Q: What is the target, and where does the binder sit?

A: It is a DUF1811 domain-containing protein from Bacillales, possibly just one domain of it. The site spans helices, strands and connecting loops, mixing aromatic and charged side chains.

Q: The target sequence is: MRYSDMNEIELVKETERLRREAKRKVNEGKFHEVNVLEQKYYFAKSYLMNPEDIEPGTVYHVHGEAGIFKVNFVRGVMAWGYVNNQHPEVAFPIGRLYRPDWSDKGDCNE

The starting design, an 85-residue minibinder, is: GLSGIFISRANMVYAFEEAAEELEEGGESPMTEETREKLVKAFAEIIKKNKTNVIPVEELEEVYEKHGLTKDELTDILIEVFENL

The two are predicted to dock like this:
Amino acid sequence: MRYSDMNEIELVKETERLRREAKRKVNEGKFHEVNVLEQKYYFAKSYLMNPEDIEPGTVYHVHGEAGIFKVNFVRGVMAWGYVNNQHPEVAFPIGRLYRPDWSDKGDCNE
Amino acid sequence: GLSGIFISRANMVYAFEEAAEELEEGGESPMTEETREKLVKAFAEIIKKNKTNVIPVEELEEVYEKHGLTKDELTDILIEVFENL
Repeated sequence: MRYSDMNEIELVKETERLRREAKRKVNEGKFHEVNVLEQKYYFAKSYLMNPEDIEPGTVYHVHGEAGIFKVNFVRGVMAWGYVNNQHPEVAFPIGRLYRPDWSDKGDCNE
Repeated sequence: GLSGIFISRANMVYAFEEAAEELEEGGESPMTEETREKLVKAFAEIIKKNKTNVIPVEELEEVYEKHGLTKDELTDILIEVFENL
């Protein structure tokens, strides 16, 4: 089933399944399988978000990337922009984006 | 964590060009559904091999314009890639 066709309940279950499976693969040392699970997780999470909540011109952190990402525009569930103000412009699923770490320090064990 | 796994920009370009080489350049022809499906498959295989975190557009846009791709169409292709992982 396509993630774009899932309802909220289905997407929540799928994201939790992916997160659990990724953690299991880490514990088993199967790191090549972890990347695809993480990409699916963030992509599915993108459909649980409102794309309008991602503000063009705003800076975000990206899970799995160093640096900061300044959003240029959003199309569908993908955000386009520049990492550290450097070319080329790149795209991420909006589910990989999060606010700078001013209020997130309490969540570091997730 | 597991952060830090990514594909280099060069690997993305090579995968796209490799898939596009199967369709002969014909000048101004727009991308066929067959070529689109091949590109989706090629990118999905790169991601499955733990090789991508970044999708550069500016250098790829020149290659994609030869095959009739805009940034909006590239976005749709990337969405299909993630749907088919």

What are the comparisons based on?

A: All structures and binding outcomes here are computed, not measured. Each design mutates the best binder so far, called the reference, and is compared with it.

Q: Binder I79, in helix 4, rests against target F43 and M78. What does I79E do?

A: It gives a poorer predicted binder, with no reliable placement on the target. In this setting, a charge probably substitutes badly for the hydrophobic contact. The start remains the reference.

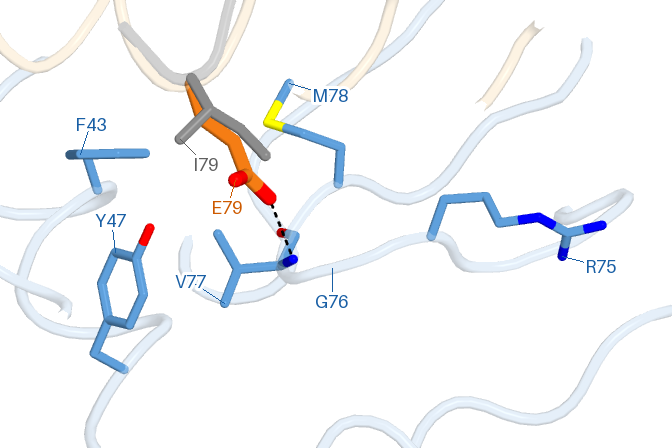
I79E near target F43, V77 and M78, with the old side chain gray, the new one orange and target residues blue. Only one of the repeated predictions is pictured each time, with dashes for its possible hydrogen bonds; some don't hold up in repeat predictions, and the text doesn't count them.

Q: What about L2F, at a loop position with no consistent target contact?

A: The design is a comparable predicted binder and is not kept. F2 lies against target R19, A22, E38 and Y41, but these contacts bring no evident advantage.

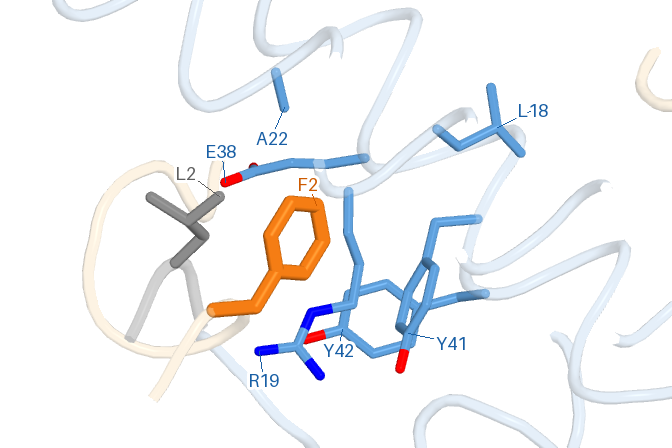
L2F with target R19, A22, E38 and Y41, the old binder superimposed on the new pose.

Q: In the same loop, I5 has no lasting contact and F6 grazes target E65. How do I5V and F6Y fare?

A: Predicted binding is about level, so the reference stays. Neither new residue holds a contact. Binder N50 gains a backbone hydrogen bond to target N35 while binder D72 loses one to target R75, perhaps an even trade.

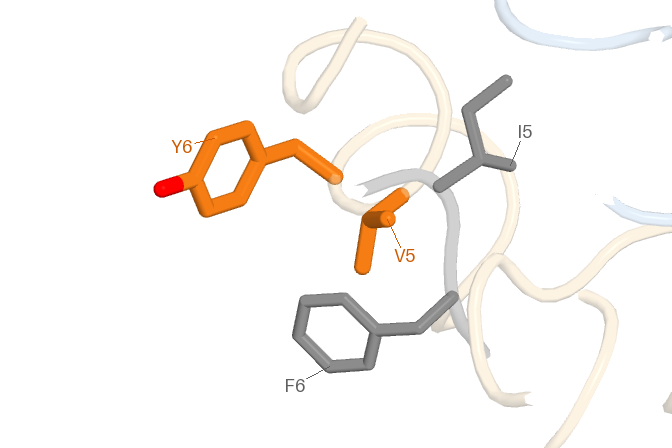
I5V and F6Y, the old binder overlaid on the new pose, with no target residue near enough to draw.

Q: Next are V57L and F82K. V57, in helix 3, touches target W80 and E89, bonding backbone to backbone with E89. F82, in helix 4, lies against target F43, M78 and P93.

A: This is a much poorer predicted binder, without a dependable pose. Lysine may suit that nonpolar patch badly, or leucine may crowd target W80; the two effects cannot be separated.

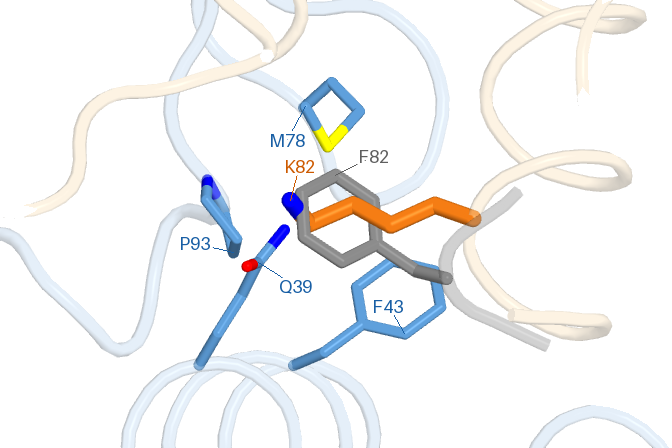
F82K beside target Q39, F43, M78 and P93.

Q: And N53P with I79P? Loop residue N53 skims target N35, Q39, E65, F92 and R96, while I79 meets target F43 and M78.

A: The pair makes a far poorer predicted binder, and its placement is uncertain. Proline lacks the backbone NH that helices rely on, so it plausibly distorts helix 4.

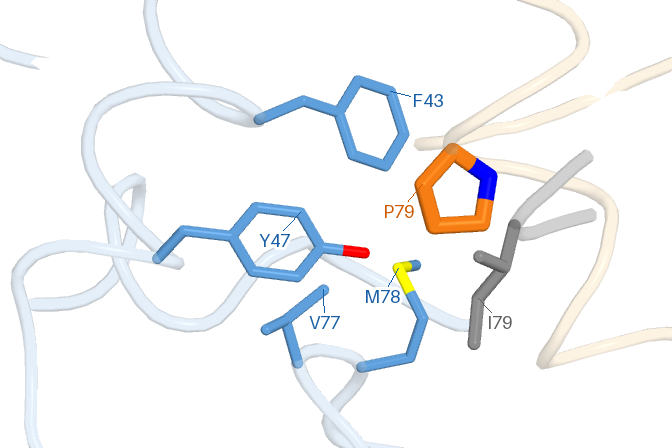
I79P among target F43, Y47, V77 and M78.

Q: Consider I5N, K71V, T75M and E83P. I5 makes no stable contact. In helix 4, K71 touches target F73 and W80 and pairs with target E89; T75 touches target R75 and M78 and hydrogen-bonds to target W80; E83 contacts target R2, Y3, S4 and F43.

A: The result is a much poorer predicted binder with no convincing pose. Losing polar partners along helix 4 and inserting a proline could both contribute. The reference is still the start.

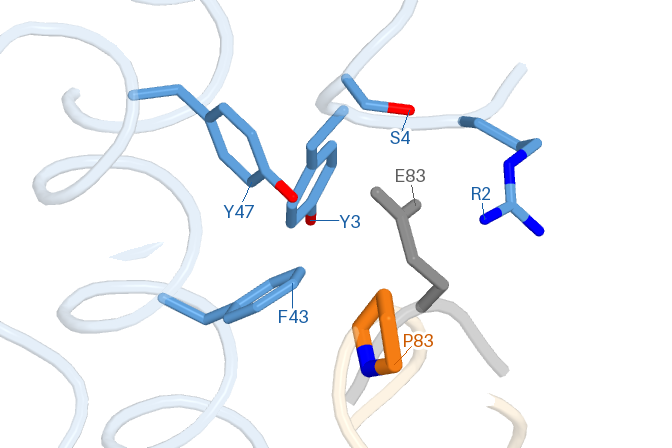
E83P with target R2, Y3, S4 and F43, the variant superimposed on the earlier pose.

Q: What about I47K, I55L, D72F and L85H? I47 brushes target N35 and Q39, and I55 target E89 and V90. D72 forms a salt bridge with target R75, and L85 a backbone hydrogen bond with target K40.

A: Again the design is a far poorer predicted binder, and it finds no settled position. Phenylalanine cannot replace the salt bridge, though any of these mutations could be responsible.

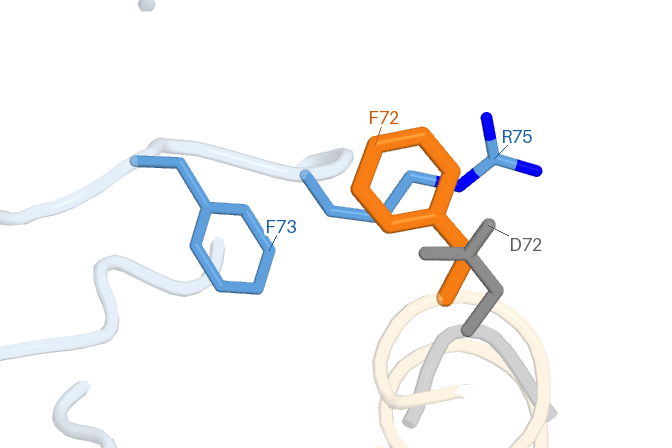
D72F next to target F73 and R75.

Q: Now T52R, N53P and V54G in a loop, plus T75N. T52 has no regular contact, N53 lightly touches the target around Q39 and F92, and V54 rests on target V90. T75 meets target R75, M78 and W80.

A: This is a much better predicted binder and becomes the reference. R52 forms a salt bridge with target E38 and a backbone hydrogen bond with target R96; P53 and G54 make only light contact. N75 keeps the hydrogen bond to target W80 and adds one to the backbone of target R75, as an amide's donor and acceptor allow. Binder K48 and N50 gain backbone bonds to target N35, and binder E58 to target E89, while binder K71 and D76 lose their salt bridges. A reshaped loop and better hydrogen bonding may explain the gain, but no single mutation can be credited.

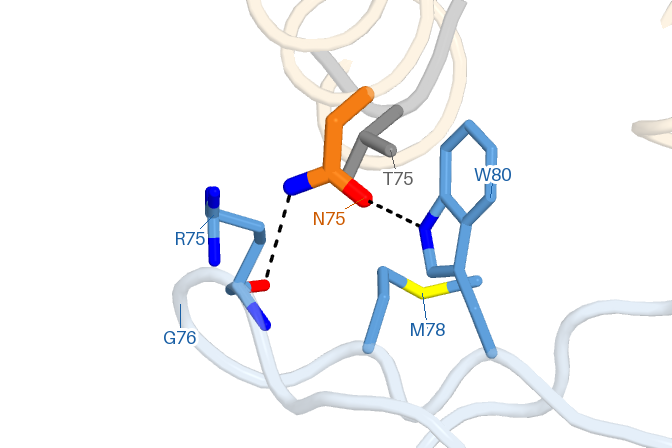
T75N with target R75, G76, M78 and W80.

Q: What do E24L and I79E do from there? E24, in helix 1, has no persistent contact, and I79 now touches target F43, V77 and M78.

A: They yield a better predicted binder, the new reference. L24 makes no steady contact either. E79 lies against target V77 and M78 and hydrogen-bonds to the V77 backbone, while binder F6 settles onto target H32 and N35. I79E alone was unfavorable in the starting design, so the earlier mutations may position glutamate to find a partner, or E24L may supply the benefit.

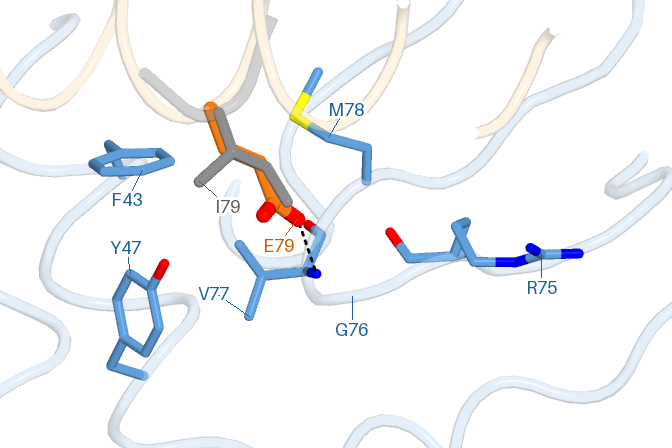
I79E alongside target F43, V77 and M78.

Q: How about N50S, R52Q, N75A and E80N? N50 has backbone bonds to target N35 and Q39. R52 pairs with target E38, N75 hydrogen-bonds to target R75 and W80, and E80 pairs with target R2.

A: A far poorer predicted binder results, with no trustworthy pose. Removing the charges and the N75 amide together probably strips away too much polar anchoring.

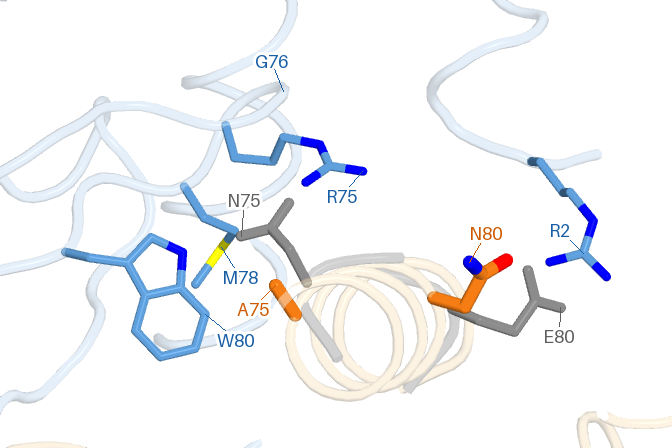
N75A and E80N with target R2, R75, M78 and W80.

Q: And K48R with F82L? K48, in helix 2, touches target V36 and has a backbone bond to target N35. F82 covers target F43, M78 and P93.

A: This too is a much poorer predicted binder, lacking a clear placement. Both mutations preserve general chemistry, so shape may matter: leucine offers no flat ring, and arginine has a bulkier tip.

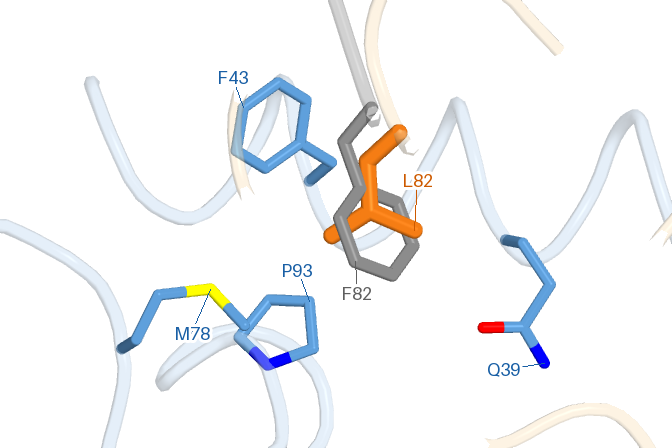
F82L facing target Q39, F43, M78 and P93.

Q: What does N50S do alone, given N50's backbone bonds to target N35 and Q39?

A: It is an equivalent predicted binder and is not carried forward. S50 only grazes target N35, but binder R52 pairs with target E65 and binder P53 meets target G64 and R96, possibly compensating. N50S alone therefore seems unlikely to explain the earlier combined loss.

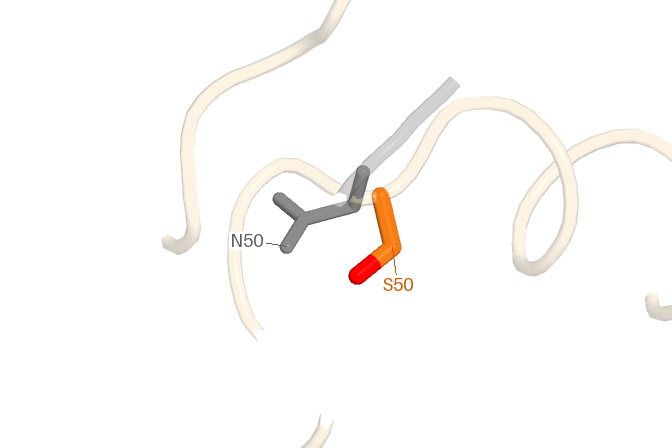
N50S, with no target residue close enough to show.

Q: Loop residue P56 makes only glancing contact with target E89 and V90. What about P56V?

A: That one mutation makes a far poorer predicted binder. V56 touches target P88, and binder R52 and P53 gain contacts, but binder F6 leaves target H32 and N35, and binder I47 loses its backbone bond to target Q39. Proline's rigidity probably sets the chain's path into helix 3.

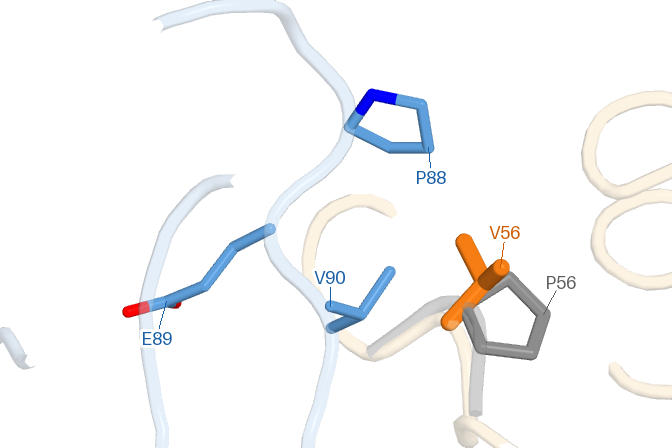
P56V near target P88, E89 and V90.

Q: Take I5L, F6Y, K51R and F82E. I5 brushes target H32, F6 rests on target H32 and N35, K51 grazes target N35, and F82 lies on target F43, M78 and P93.

A: The design is a much poorer predicted binder. L5 and Y6 hold no contact, R51 skims target N35 and E65, and binder I47, K48 and N50 lose their backbone bonds to the target. E82 keeps the old neighbors but places a charge against nonpolar groups, one plausible cost among several.

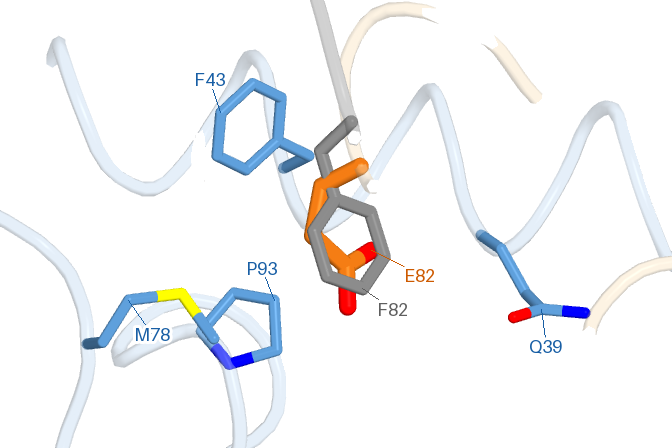
F82E against target Q39, F43, M78 and P93.

Q: What of K48L, K51Q, E58R and E80Q? K48 and K51 sit by target N35, and E80 pairs with target R2. E58, in helix 3, touches target P88 and hydrogen-bonds to target H87 and the backbone of target E89.

A: They produce a far poorer predicted binder whose pose is unresolved. Arginine cannot accept hydrogen bonds as glutamate does, which may matter alongside the lost salt bridge.

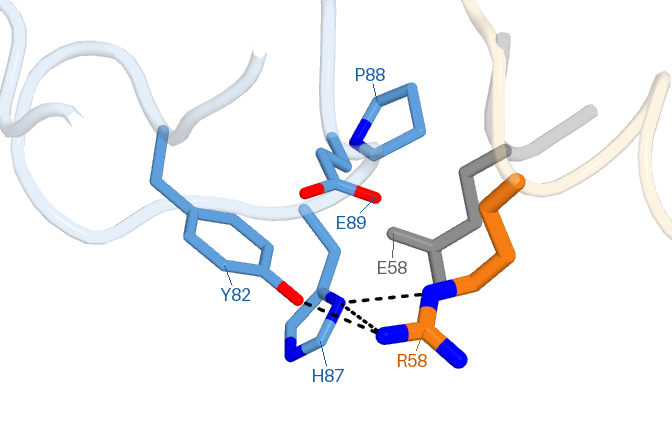
E58R with target Y82, H87, P88 and E89.

Q: And K51S, E58A, D72L and N75R? K51 brushes target N35, E58 engages target H87 through E89, D72 pairs with target R75, and N75 bonds to target R75 and W80.

A: Here is another much poorer predicted binder, with no credible placement. Besides removing polar contacts, the mutations take a negative charge away from target R75 and put a positive one nearby, which is probably unfavorable. The reference is unchanged.

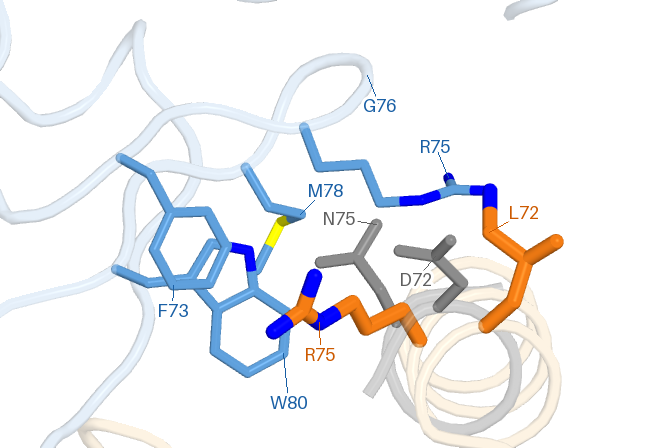
N75R and D72L around target R75, M78 and W80.

Q: E61, in helix 3, has no sustained target contact. What does E61A do?

A: It makes a better predicted binder and is kept. A61 also holds no contact. Binder D72 now packs against target R75, while binder E83 loses its side-chain bond to target S4 and binder L85 its backbone bond to target K40. These shifts do not explain the gain; alanine might stabilize the helix.

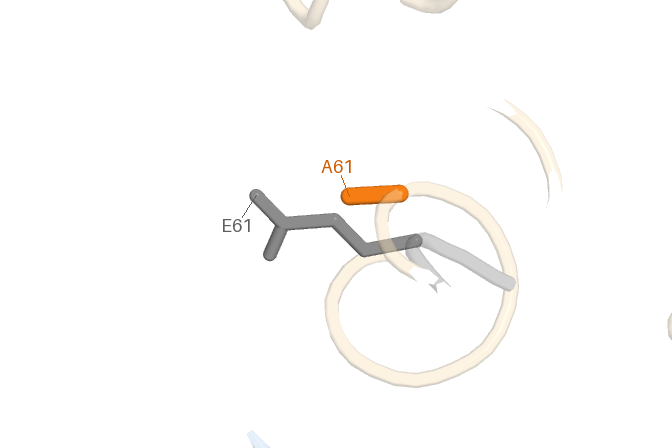
E61A, with no target residue within drawing range.

Q: Which design is best overall?

A: That one, carrying E24L, T52R, N53P, V54G, E61A, T75N and I79E. It is a far better predicted binder than the start, with a confidently modelled interface.

Its sequence is: GLSGIFISRANMVYAFEEAAEELLEGGESPMTEETREKLVKAFAEIIKKNKRPGIPVEELAEVYEKHGLTKDELNDILEEVFENL

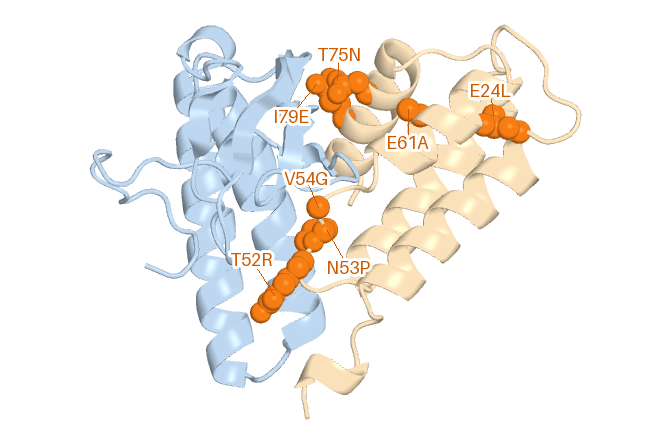
The whole final complex, target pale blue and binder pale orange, with side chains that differ from the start as orange spheres.

Q: What does this target want from a binder?

A: The predictions favor nonpolar contact framed by well-placed hydrogen bonds. Binder F82 supplies an aromatic ring for target F43, M78 and P93, while hydrophobic binder V57 and L74 meet target W80. An amide at binder 75 bonds to target W80 and the backbone of target R75. Acidic side chains suit binder 72 beside target R75, 58 beside target H87, and 83 beside target R2 through S4. Glutamate at binder 79 reaches the backbone of target V77, but appears favorable only with other mutations.

Backbone shape also seems important. Binder I55 and E58 bond backbone to backbone with target A91 and E89, and binder K48 and N50 make backbone bonds to target N35. The predictions favor keeping proline at 56, the R52, P53 and G54 loop, and alanine at 61. They argue against replacing F82, stripping polar groups from 58, 72 and 75, or putting proline into helix 4, although those warnings come from combined mutations.